# Nanobody mutants against bacterial initiation factor IF-1

The target is translation initiation factor IF-1, a small bacterial protein that binds the 30S ribosomal subunit as protein synthesis begins.

Target sequence: MAKQDVIEVEAIIVEALPNAMFKARLLENDVVILAHVSGKIRMNYIRILPGDRVTLELSPYDLTRGRITFRHK

Starting nanobody (VHH): QVQLQESGGGLEQPGGSLRLSCATSGVSPKALKLGWYRQAPGKQRELVATFLFGPIIFYADFVEGRFTISRDNAKNTVYLQMNGLRPEDTAVYYCHALLYDKETDDFVHYWGQGTQVTVSS

Predicted complex (target, then binder):
């Protein structure tokens, strides 16, 4: 079974952009990256707003973009 | 100014070992990636092992536990310990850093010149 090629990190949403895109600040290092919602977020009608704490999936091959998979309360 | 200088490559037998070193300067502690890529003749450059966001470590699947990345912050040096070498590990190995430049809002890749690793068949 192949290893998972994603890294999970936590971030705060700092800005909403068009087309369900966001700027997110990583808690680990304060770098701001571009993030998009996952299909699960869309399917469950979860609204993402500035200030929300989220889990991002990042590829080790491209750390400048992430996928929002979970919104924390 | 970011500078990366690799050393430690050479010729080895299958099953042998090598330790690669990358002397770094100008690499922020907040670097997004600092690690190793390789490029075999006729192939695309591929990620081998890297530090992510400081302490997080990622290994490509083909490493299969044979390689270990480490660092000595006092010496500003990143290492790749390569054990169980195979002929398919033959490649030029590059030190790589990915930094975020806050003033220009850019992600910038930095590469060393590379060091050749050759594993006899």
């Amino acid at each position: 079974m192949a290893k998972q090629d994603v890294i999970e990190v936590e971030a705060i949403i700092v800005e909403a952009l068009p087309n369900a895109m966001f700027k997110a600040r990583l808690l680990e290092n304060d770098v701001v990256i571009l993030a998009h919602v996952s299909g699960k977020i869309r399917m469950n009608y979860i609204r993402i707003l500035p200030g929300d704490r989220v889990t991002l999936e990042l590829s080790p091959y491209d750390l400048t973009r992430g996928r929002i998979t979970f919104r924390h309360k | 100014q970011v500078q990366l200088q690799e050393s430690g490559g050479g010729l080895e037998q299958p099953g042998g070992s090598l330790r690669l070193s990358c002397a770094t300067s100008g690499v922020s502690p907040k670097a997004l990636k600092l690690g190793w890529y390789r490029q075999a003749p006729g192939k695309q450059r591929e990620l081998v092992a890297t530090f992510l966001f400081g302490p997080i470590i990622f290994y490509a699947d083909f490493v299969e536990g044979r390689f270990t990345i480490s660092r000595d912050n006092a010496k500003n040096t990143v290492y790749l310990q390569m054990n169980g070498l195979r002929p398919e590990d033959t490649a030029v190995y590059y030190c790589h850093a990915l930094l975020y430049d806050k003033e220009t809002d850019d992600f910038v890749h930095y590469w060393g010149q590379g060091t050749q690793v050759t594993v006899s068949s």

The site on the target combines strand residues, including Ile7, Leu26, Val31 and Leu58, with a loop carrying Pro60, Tyr61, Leu63 and Thr64. Numbering is sequential along each chain and follows no antibody scheme.

All structures and binding changes here are computed predictions, not laboratory observations. Each mutant alters the binder and is compared with the incumbent, the best design so far, which is initially the starting nanobody.

## F53Y

The binder's Phe53, in CDR2, rests against the target's Leu26, Leu58 and Leu63, and F53Y adds a hydroxyl to its ring. The predicted outcome is a loss of affinity. The mutant has no reliable pose, so its contacts are unknown, but a hydroxyl plausibly fits poorly among leucines.

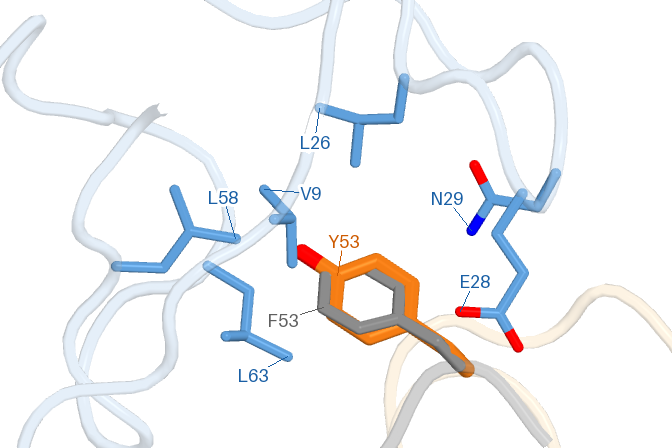
F53Y near the target's Leu26, Leu58 and Leu63, with the old side chain in gray, the new one in orange and target residues in blue. Throughout, dashed lines are the polar contacts of just the one model drawn; some don't hold up in repeat predictions, and the text doesn't count them.

## F58R

F58R puts arginine in place of a CDR2 phenylalanine that lies against the target's Pro60 and Tyr61. Judged against the incumbent, it confers greatly diminished predicted binding. Again no trustworthy pose emerges. Aromatic rings pair well with proline and tyrosine, and a flexible, charged chain is probably a poor substitute.

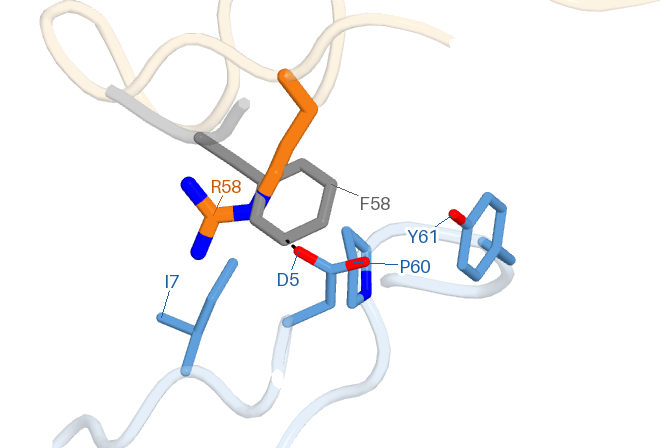
F58R with the target's Asp5, Pro60 and Tyr61.

## K33L

Lys33, in the binder's CDR1, hydrogen bonds to the backbone of the target's Pro60 and touches Leu63. The K33L mutant is expected to be a much weaker binder than the incumbent. Its placement is uncertain, but leucine has no side-chain donor for that hydrogen bond, which may explain the loss.

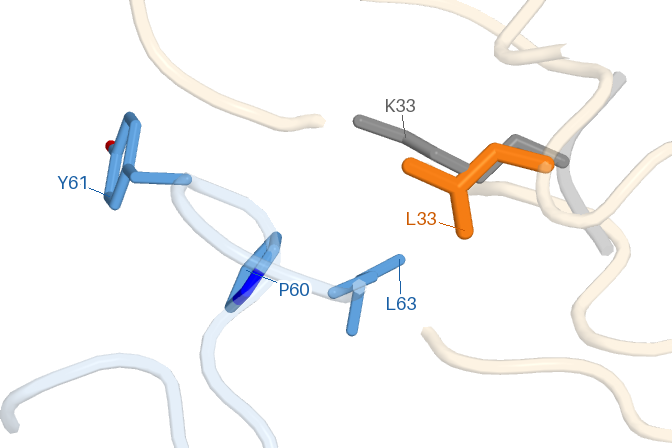
K33L with the target's Pro60, Tyr61 and Leu63.

## D105E

D105E lengthens an acidic CDR3 side chain that has no consistent contact with the target. In the prediction, this mutant performs far better than the incumbent and takes its place. Glu105 makes no consistent contact either, although the binder's Phe53 now reaches the target's Ile7. These contacts do not explain so large a gain.

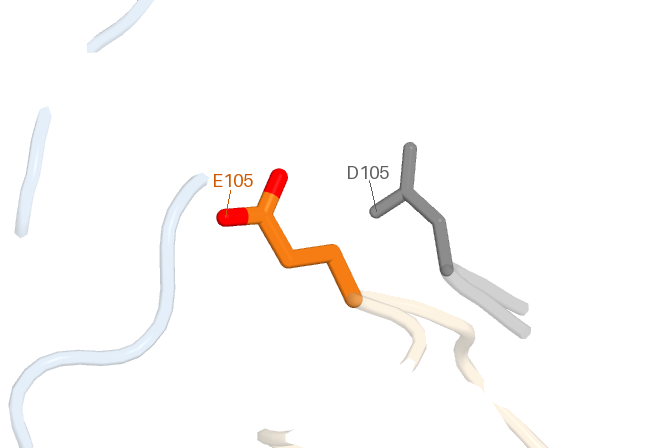
D105E, with no target residue near enough to be drawn.

## F53V

In the new incumbent, Phe53 sits among the target's Ile7, Leu26, Leu58 and Leu63. If F53V is introduced, the computed verdict is severe impairment of binding. Of those partners, valine keeps only Leu26, while also meeting Glu28. The binder's Lys30, Leu32 and Ile56 pick up contacts, and its Phe58 loses the target's Asp5. Valine is apparently too short to span this hydrophobic patch.

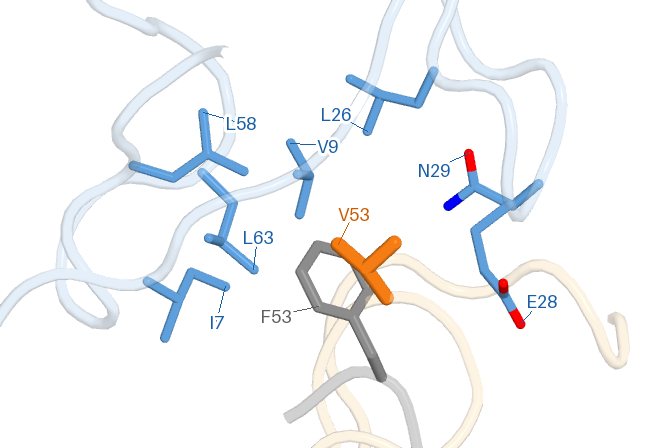
F53V with the target's Ile7, Leu26, Glu28, Leu58 and Leu63.

## K33R

K33R keeps the positive charge of the lysine that bonds to the target's Pro60 backbone and leans on Leu63. Incorporating it is predicted to reduce affinity. Arginine preserves the hydrogen bond but gives up Leu63. Together with K33L, this suggests that the position needs both a donor and a chain that lies well against the leucine.

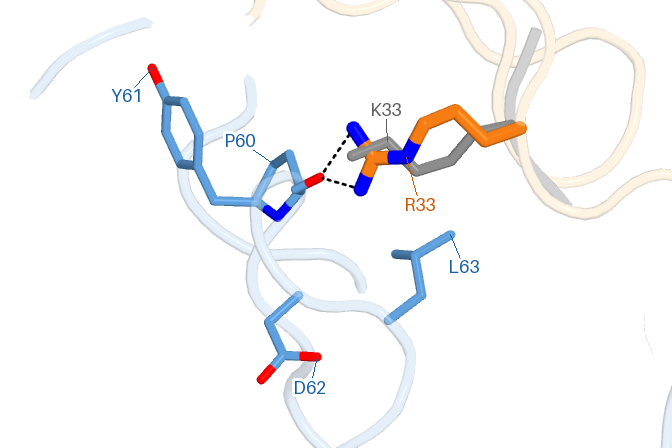
K33R with the target's Pro60, Asp62 and Leu63.

## F53Y with Glu105 in place

F53Y is now made in the incumbent carrying D105E, where Phe53 contacts the target's Ile7, Leu26, Leu58 and Leu63. The predicted outcome is lower affinity. This time a pose is available: Tyr53 retains only Leu63, and the binder's neighboring Leu52 loses Ile7. The cost of burying a hydroxyl may keep the ring from settling into the patch.

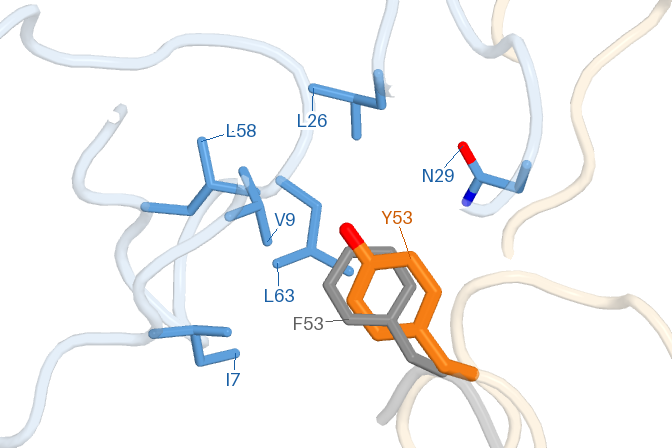
F53Y with the target's Ile7, Leu26, Leu58 and Leu63.

## F107H

Phe107, in the binder's CDR3, covers the target's Val31 and Thr64. Relative to the incumbent, F107H confers diminished computed binding. Histidine keeps both partners, while in CDR2 Leu52 gains the target's Leu63 and Phe53 loses Ile7. The smaller, more polar ring probably makes a less favorable cover for the valine.

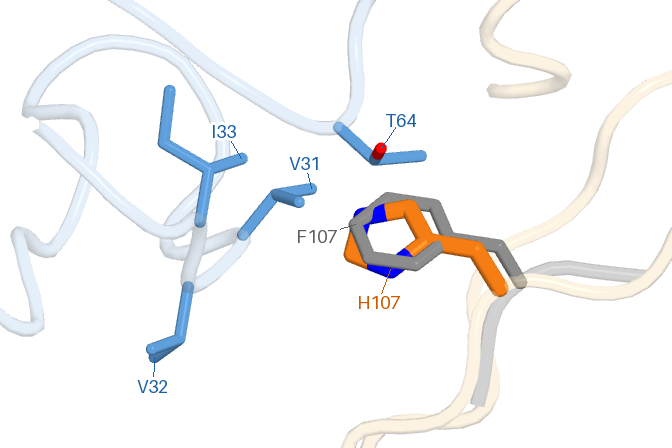
F107H with the target's Val31, Ile33 and Thr64.

## Y100L

Y100L replaces a CDR3 tyrosine that lies against the target's Val31. The mutant is modelled as a far weaker binder than the incumbent. Leu100 has no lasting contact with the target, and the target's Pro60 trades the binder's Leu52 for framework Leu47. Hydrophobicity alone seems insufficient here, perhaps because leucine lacks the reach and flat face of tyrosine.

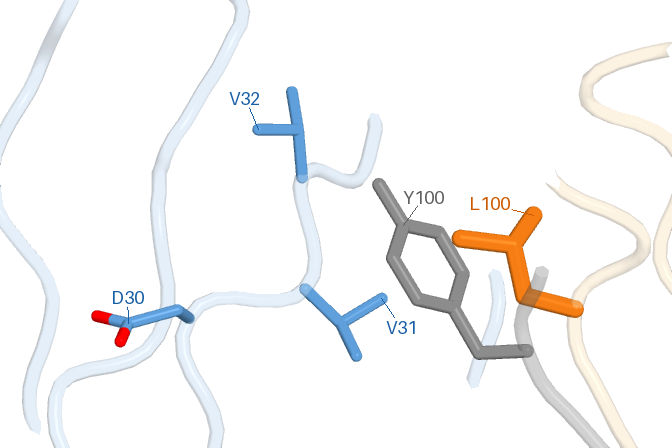
Y100L with the target's Asp30, Val31 and Val32.

## L52G

The binder's Leu52, in CDR2, contacts the target's Ile7 and Pro60, and L52G removes its side chain. This mutant is predicted to perform far worse than the incumbent. Gly52 merely grazes Leu63. Nearby, Phe53 moves from the target's Ile7 to Val9, Ile56 picks up Ile7, and the Gly54 backbone hydrogen bonds to the target's Glu28. These adjustments apparently cannot offset the missing hydrophobic bulk, and glycine may also loosen the loop.

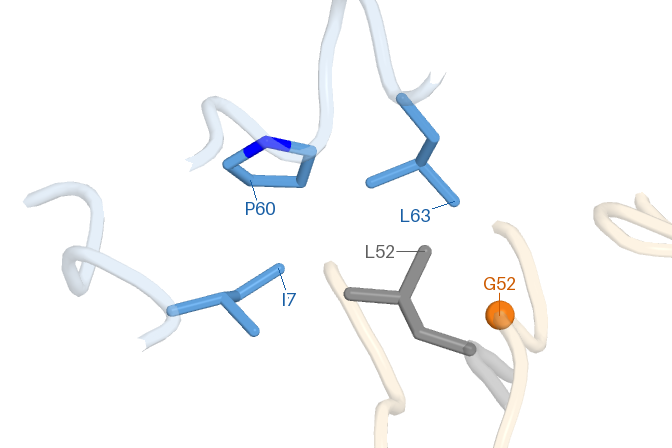
L52G with the target's Ile7, Pro60 and Leu63.

## F58M

In this incumbent, Phe58 touches the target's Asp5, Pro60 and Tyr61. With F58M, the computed verdict is a large impairment of binding. Methionine keeps Pro60 and Tyr61 but not Asp5, and the binder's Leu47 loses Tyr61. The binder's Asp61 also leaves the like-charged Asp5, but any relief is outweighed. A rigid aromatic face seems to matter more than nonpolar character alone.

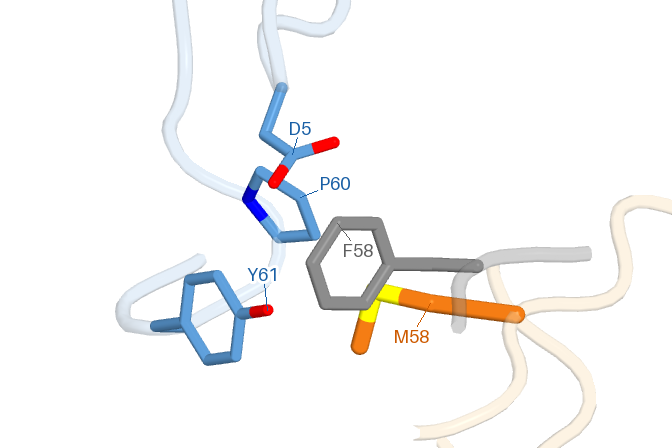
F58M with the target's Asp5, Pro60 and Tyr61.

## Y100S

Y100S exchanges the tyrosine beside the target's Val31 for a small residue that also bears a hydroxyl. Incorporating it is expected to reduce affinity sharply. Serine still touches Val31, and the binder's Leu52 gains Leu63. Since neither leucine nor serine can stand in for tyrosine, the large ring is probably what this position contributes.

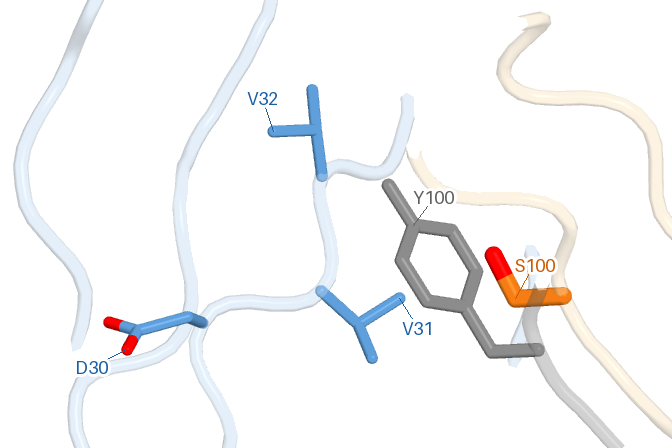
Y100S with the target's Asp30, Val31 and Val32.

## F107L

F107L swaps the ring over the target's Val31 and Thr64 for a branched aliphatic group. The predicted outcome is a large loss of affinity. Leu107 holds Thr64 but no longer reaches Val31. Elsewhere, the binder's Leu32 and Leu98 gain the target's Leu63, and Phe53 gains Val9. Leucine loses more than histidine does, which suggests that ring shape counts here.

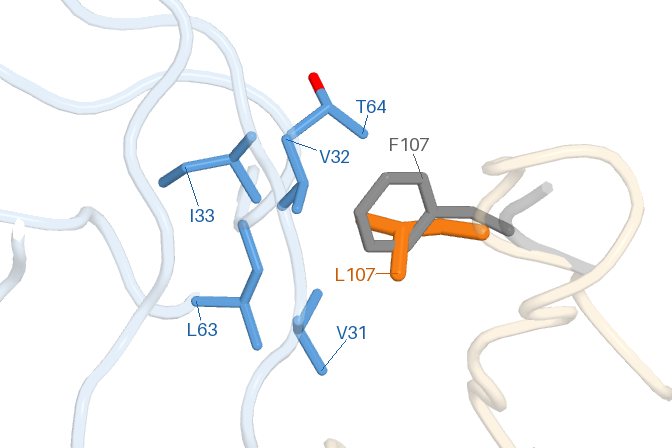
F107L with the target's Val31, Leu63 and Thr64.

## F107R

F107R brings a long, charged side chain to the same position, where phenylalanine meets the target's Val31 and Thr64. Against the incumbent, it confers much poorer predicted binding. Arginine keeps Thr64 and hydrogen bonds to the Val32 backbone, and the binder's Asp61 forms a salt bridge with the target's Lys3. The Val31 contact is lost, however, and the new polar interactions seem not to repay it.

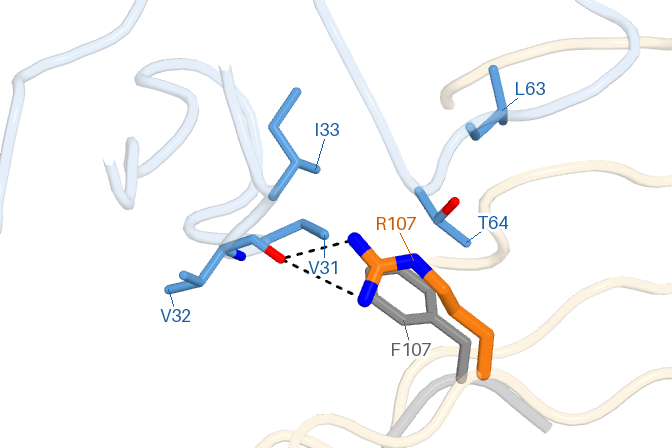
F107R with the target's Val31, Val32 and Thr64.

## L52I

L52I moves the branch point of the side chain that contacts the target's Ile7 and Pro60. The mutant is predicted to be a stronger binder and becomes the incumbent, with D105E retained. Ile52 keeps both partners and adds Leu63. The binder's Leu98 also reaches Leu63, while Phe53 shifts from Ile7 to Val9. Isoleucine probably fits this nonpolar surface more snugly without sacrificing bulk.

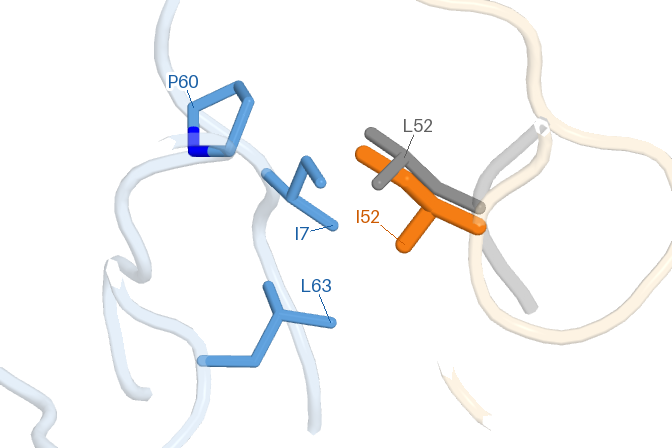
L52I with the target's Ile7, Pro60 and Leu63.

## F107N

With Ile52 in place, Phe107 still covers the target's Val31 and Thr64. The F107N mutant performs far worse than the incumbent in the prediction. Asparagine only brushes Thr64. Within CDR3, Leu98 loses the target's Leu63, and Tyr100 loses a hydrogen bond to the Val32 backbone. A short, polar residue seems to leave Val31 less covered and unsettle the surrounding loop.

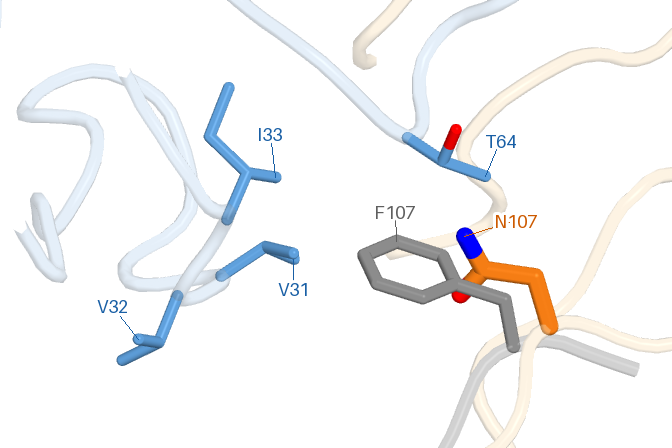
F107N with the target's Val31, Val32 and Thr64.

## K30I

Lys30, in the binder's CDR1, has no persistent target contact. If K30I is introduced, the computed verdict is essentially no change in binding, so the incumbent stays. Isoleucine also remains clear of the target, which probably explains why trading a charge for a hydrophobic group matters so little.

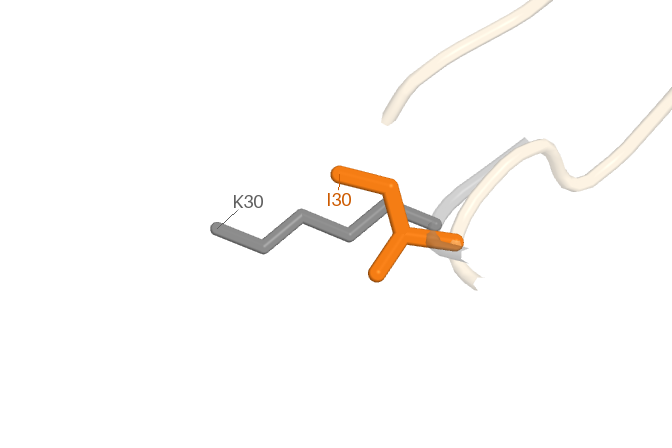
K30I, with no target residue within drawing range.

## F58A

F58A trims the ring that touches the target's Asp5, Pro60 and Tyr61 down to a methyl group. Incorporating it is predicted to reduce affinity greatly. Alanine retains only Pro60, while the binder's Asp61 picks up the target's Met1. As with arginine and methionine, the likely cost is the missing aromatic face against the target's loop.

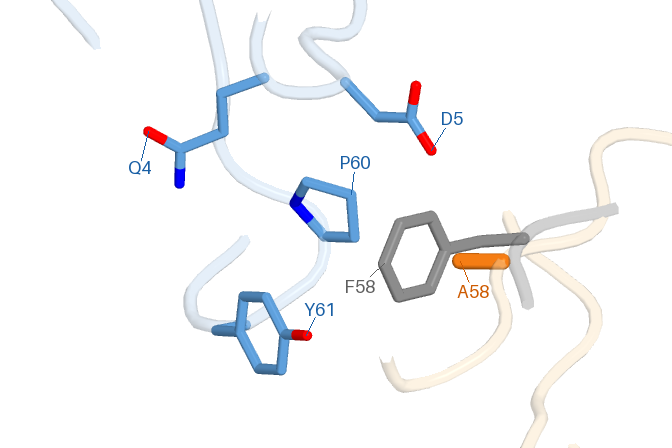
F58A with the target's Asp5, Pro60 and Tyr61.

## L32A

L32A shortens a CDR1 leucine that rests on the target's Val31. The predicted outcome is a loss of affinity. Ala32 leaves Val31 and makes only glancing contact with Leu63. The binder's Tyr100 gains a contact with Val32, while Phe53 loses Val9. Leucine probably supplies useful nonpolar cover for Val31 that alanine cannot.

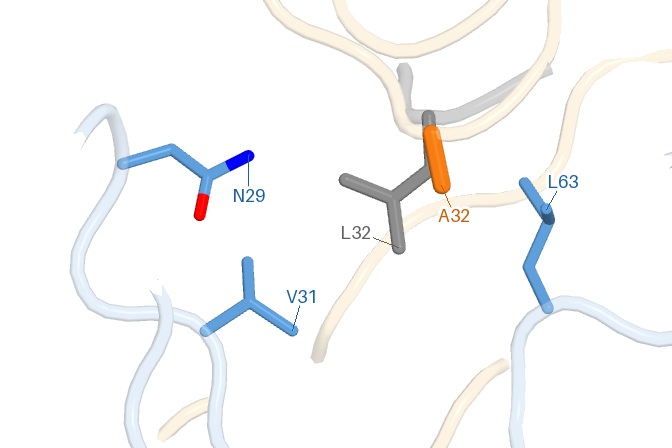
L32A with the target's Asn29, Val31 and Leu63.

## The resulting design

The best design overall is D105E + L52I, predicted to bind far better than the starting nanobody.

Its sequence: QVQLQESGGGLEQPGGSLRLSCATSGVSPKALKLGWYRQAPGKQRELVATFIFGPIIFYADFVEGRFTISRDNAKNTVYLQMNGLRPEDTAVYYCHALLYDKETEDFVHYWGQGTQVTVSS

Its modelled interface is moderately confident. Here the binder's Glu105 forms a salt bridge with the target's Lys23. Glutamate's extra reach could therefore contribute to the gain, but the bridge is not a steady feature when D105E is first introduced, so this explanation remains tentative.

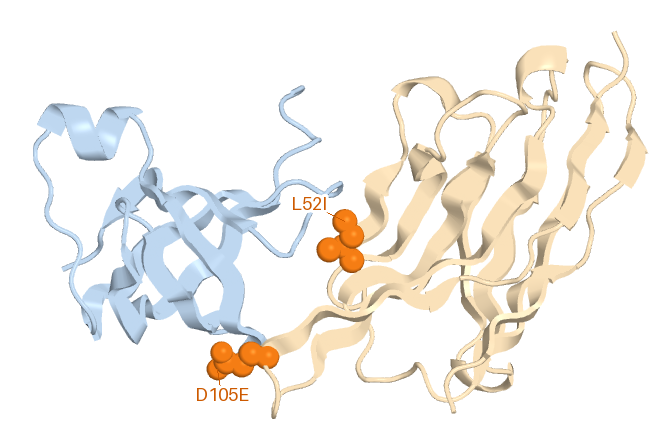
The final complex, with the target in pale blue, the binder in pale orange and the side chains changed by D105E + L52I as orange spheres.

## What IF-1 wants from a binder

The predictions favor close-fitting hydrophobic and aromatic side chains over most of this site. In CDR2, they favor isoleucine at 52 against the target's Ile7, Pro60 and Leu63, phenylalanine at 53 among Val9, Leu26, Leu58 and Leu63, and phenylalanine at 58 against Pro60 and Tyr61. Around the target's Val31, they favor the binder's Leu32 and the rings of Tyr100 and Phe107.

Among polar residues, the predictions prefer lysine at 33, which both bonds to the target's Pro60 backbone and contacts Leu63, and glutamate over aspartate at 105. Position 30 appears tolerant, though only isoleucine is tested.

The predictions argue against shrinking the interface side chains, replacing their rings with aliphatic groups, adding a hydroxyl at 53, or placing charged or more polar residues at 58 and 107. Where a mutant trades hydrophobic coverage for a new hydrogen bond or salt bridge, its predicted binding falls.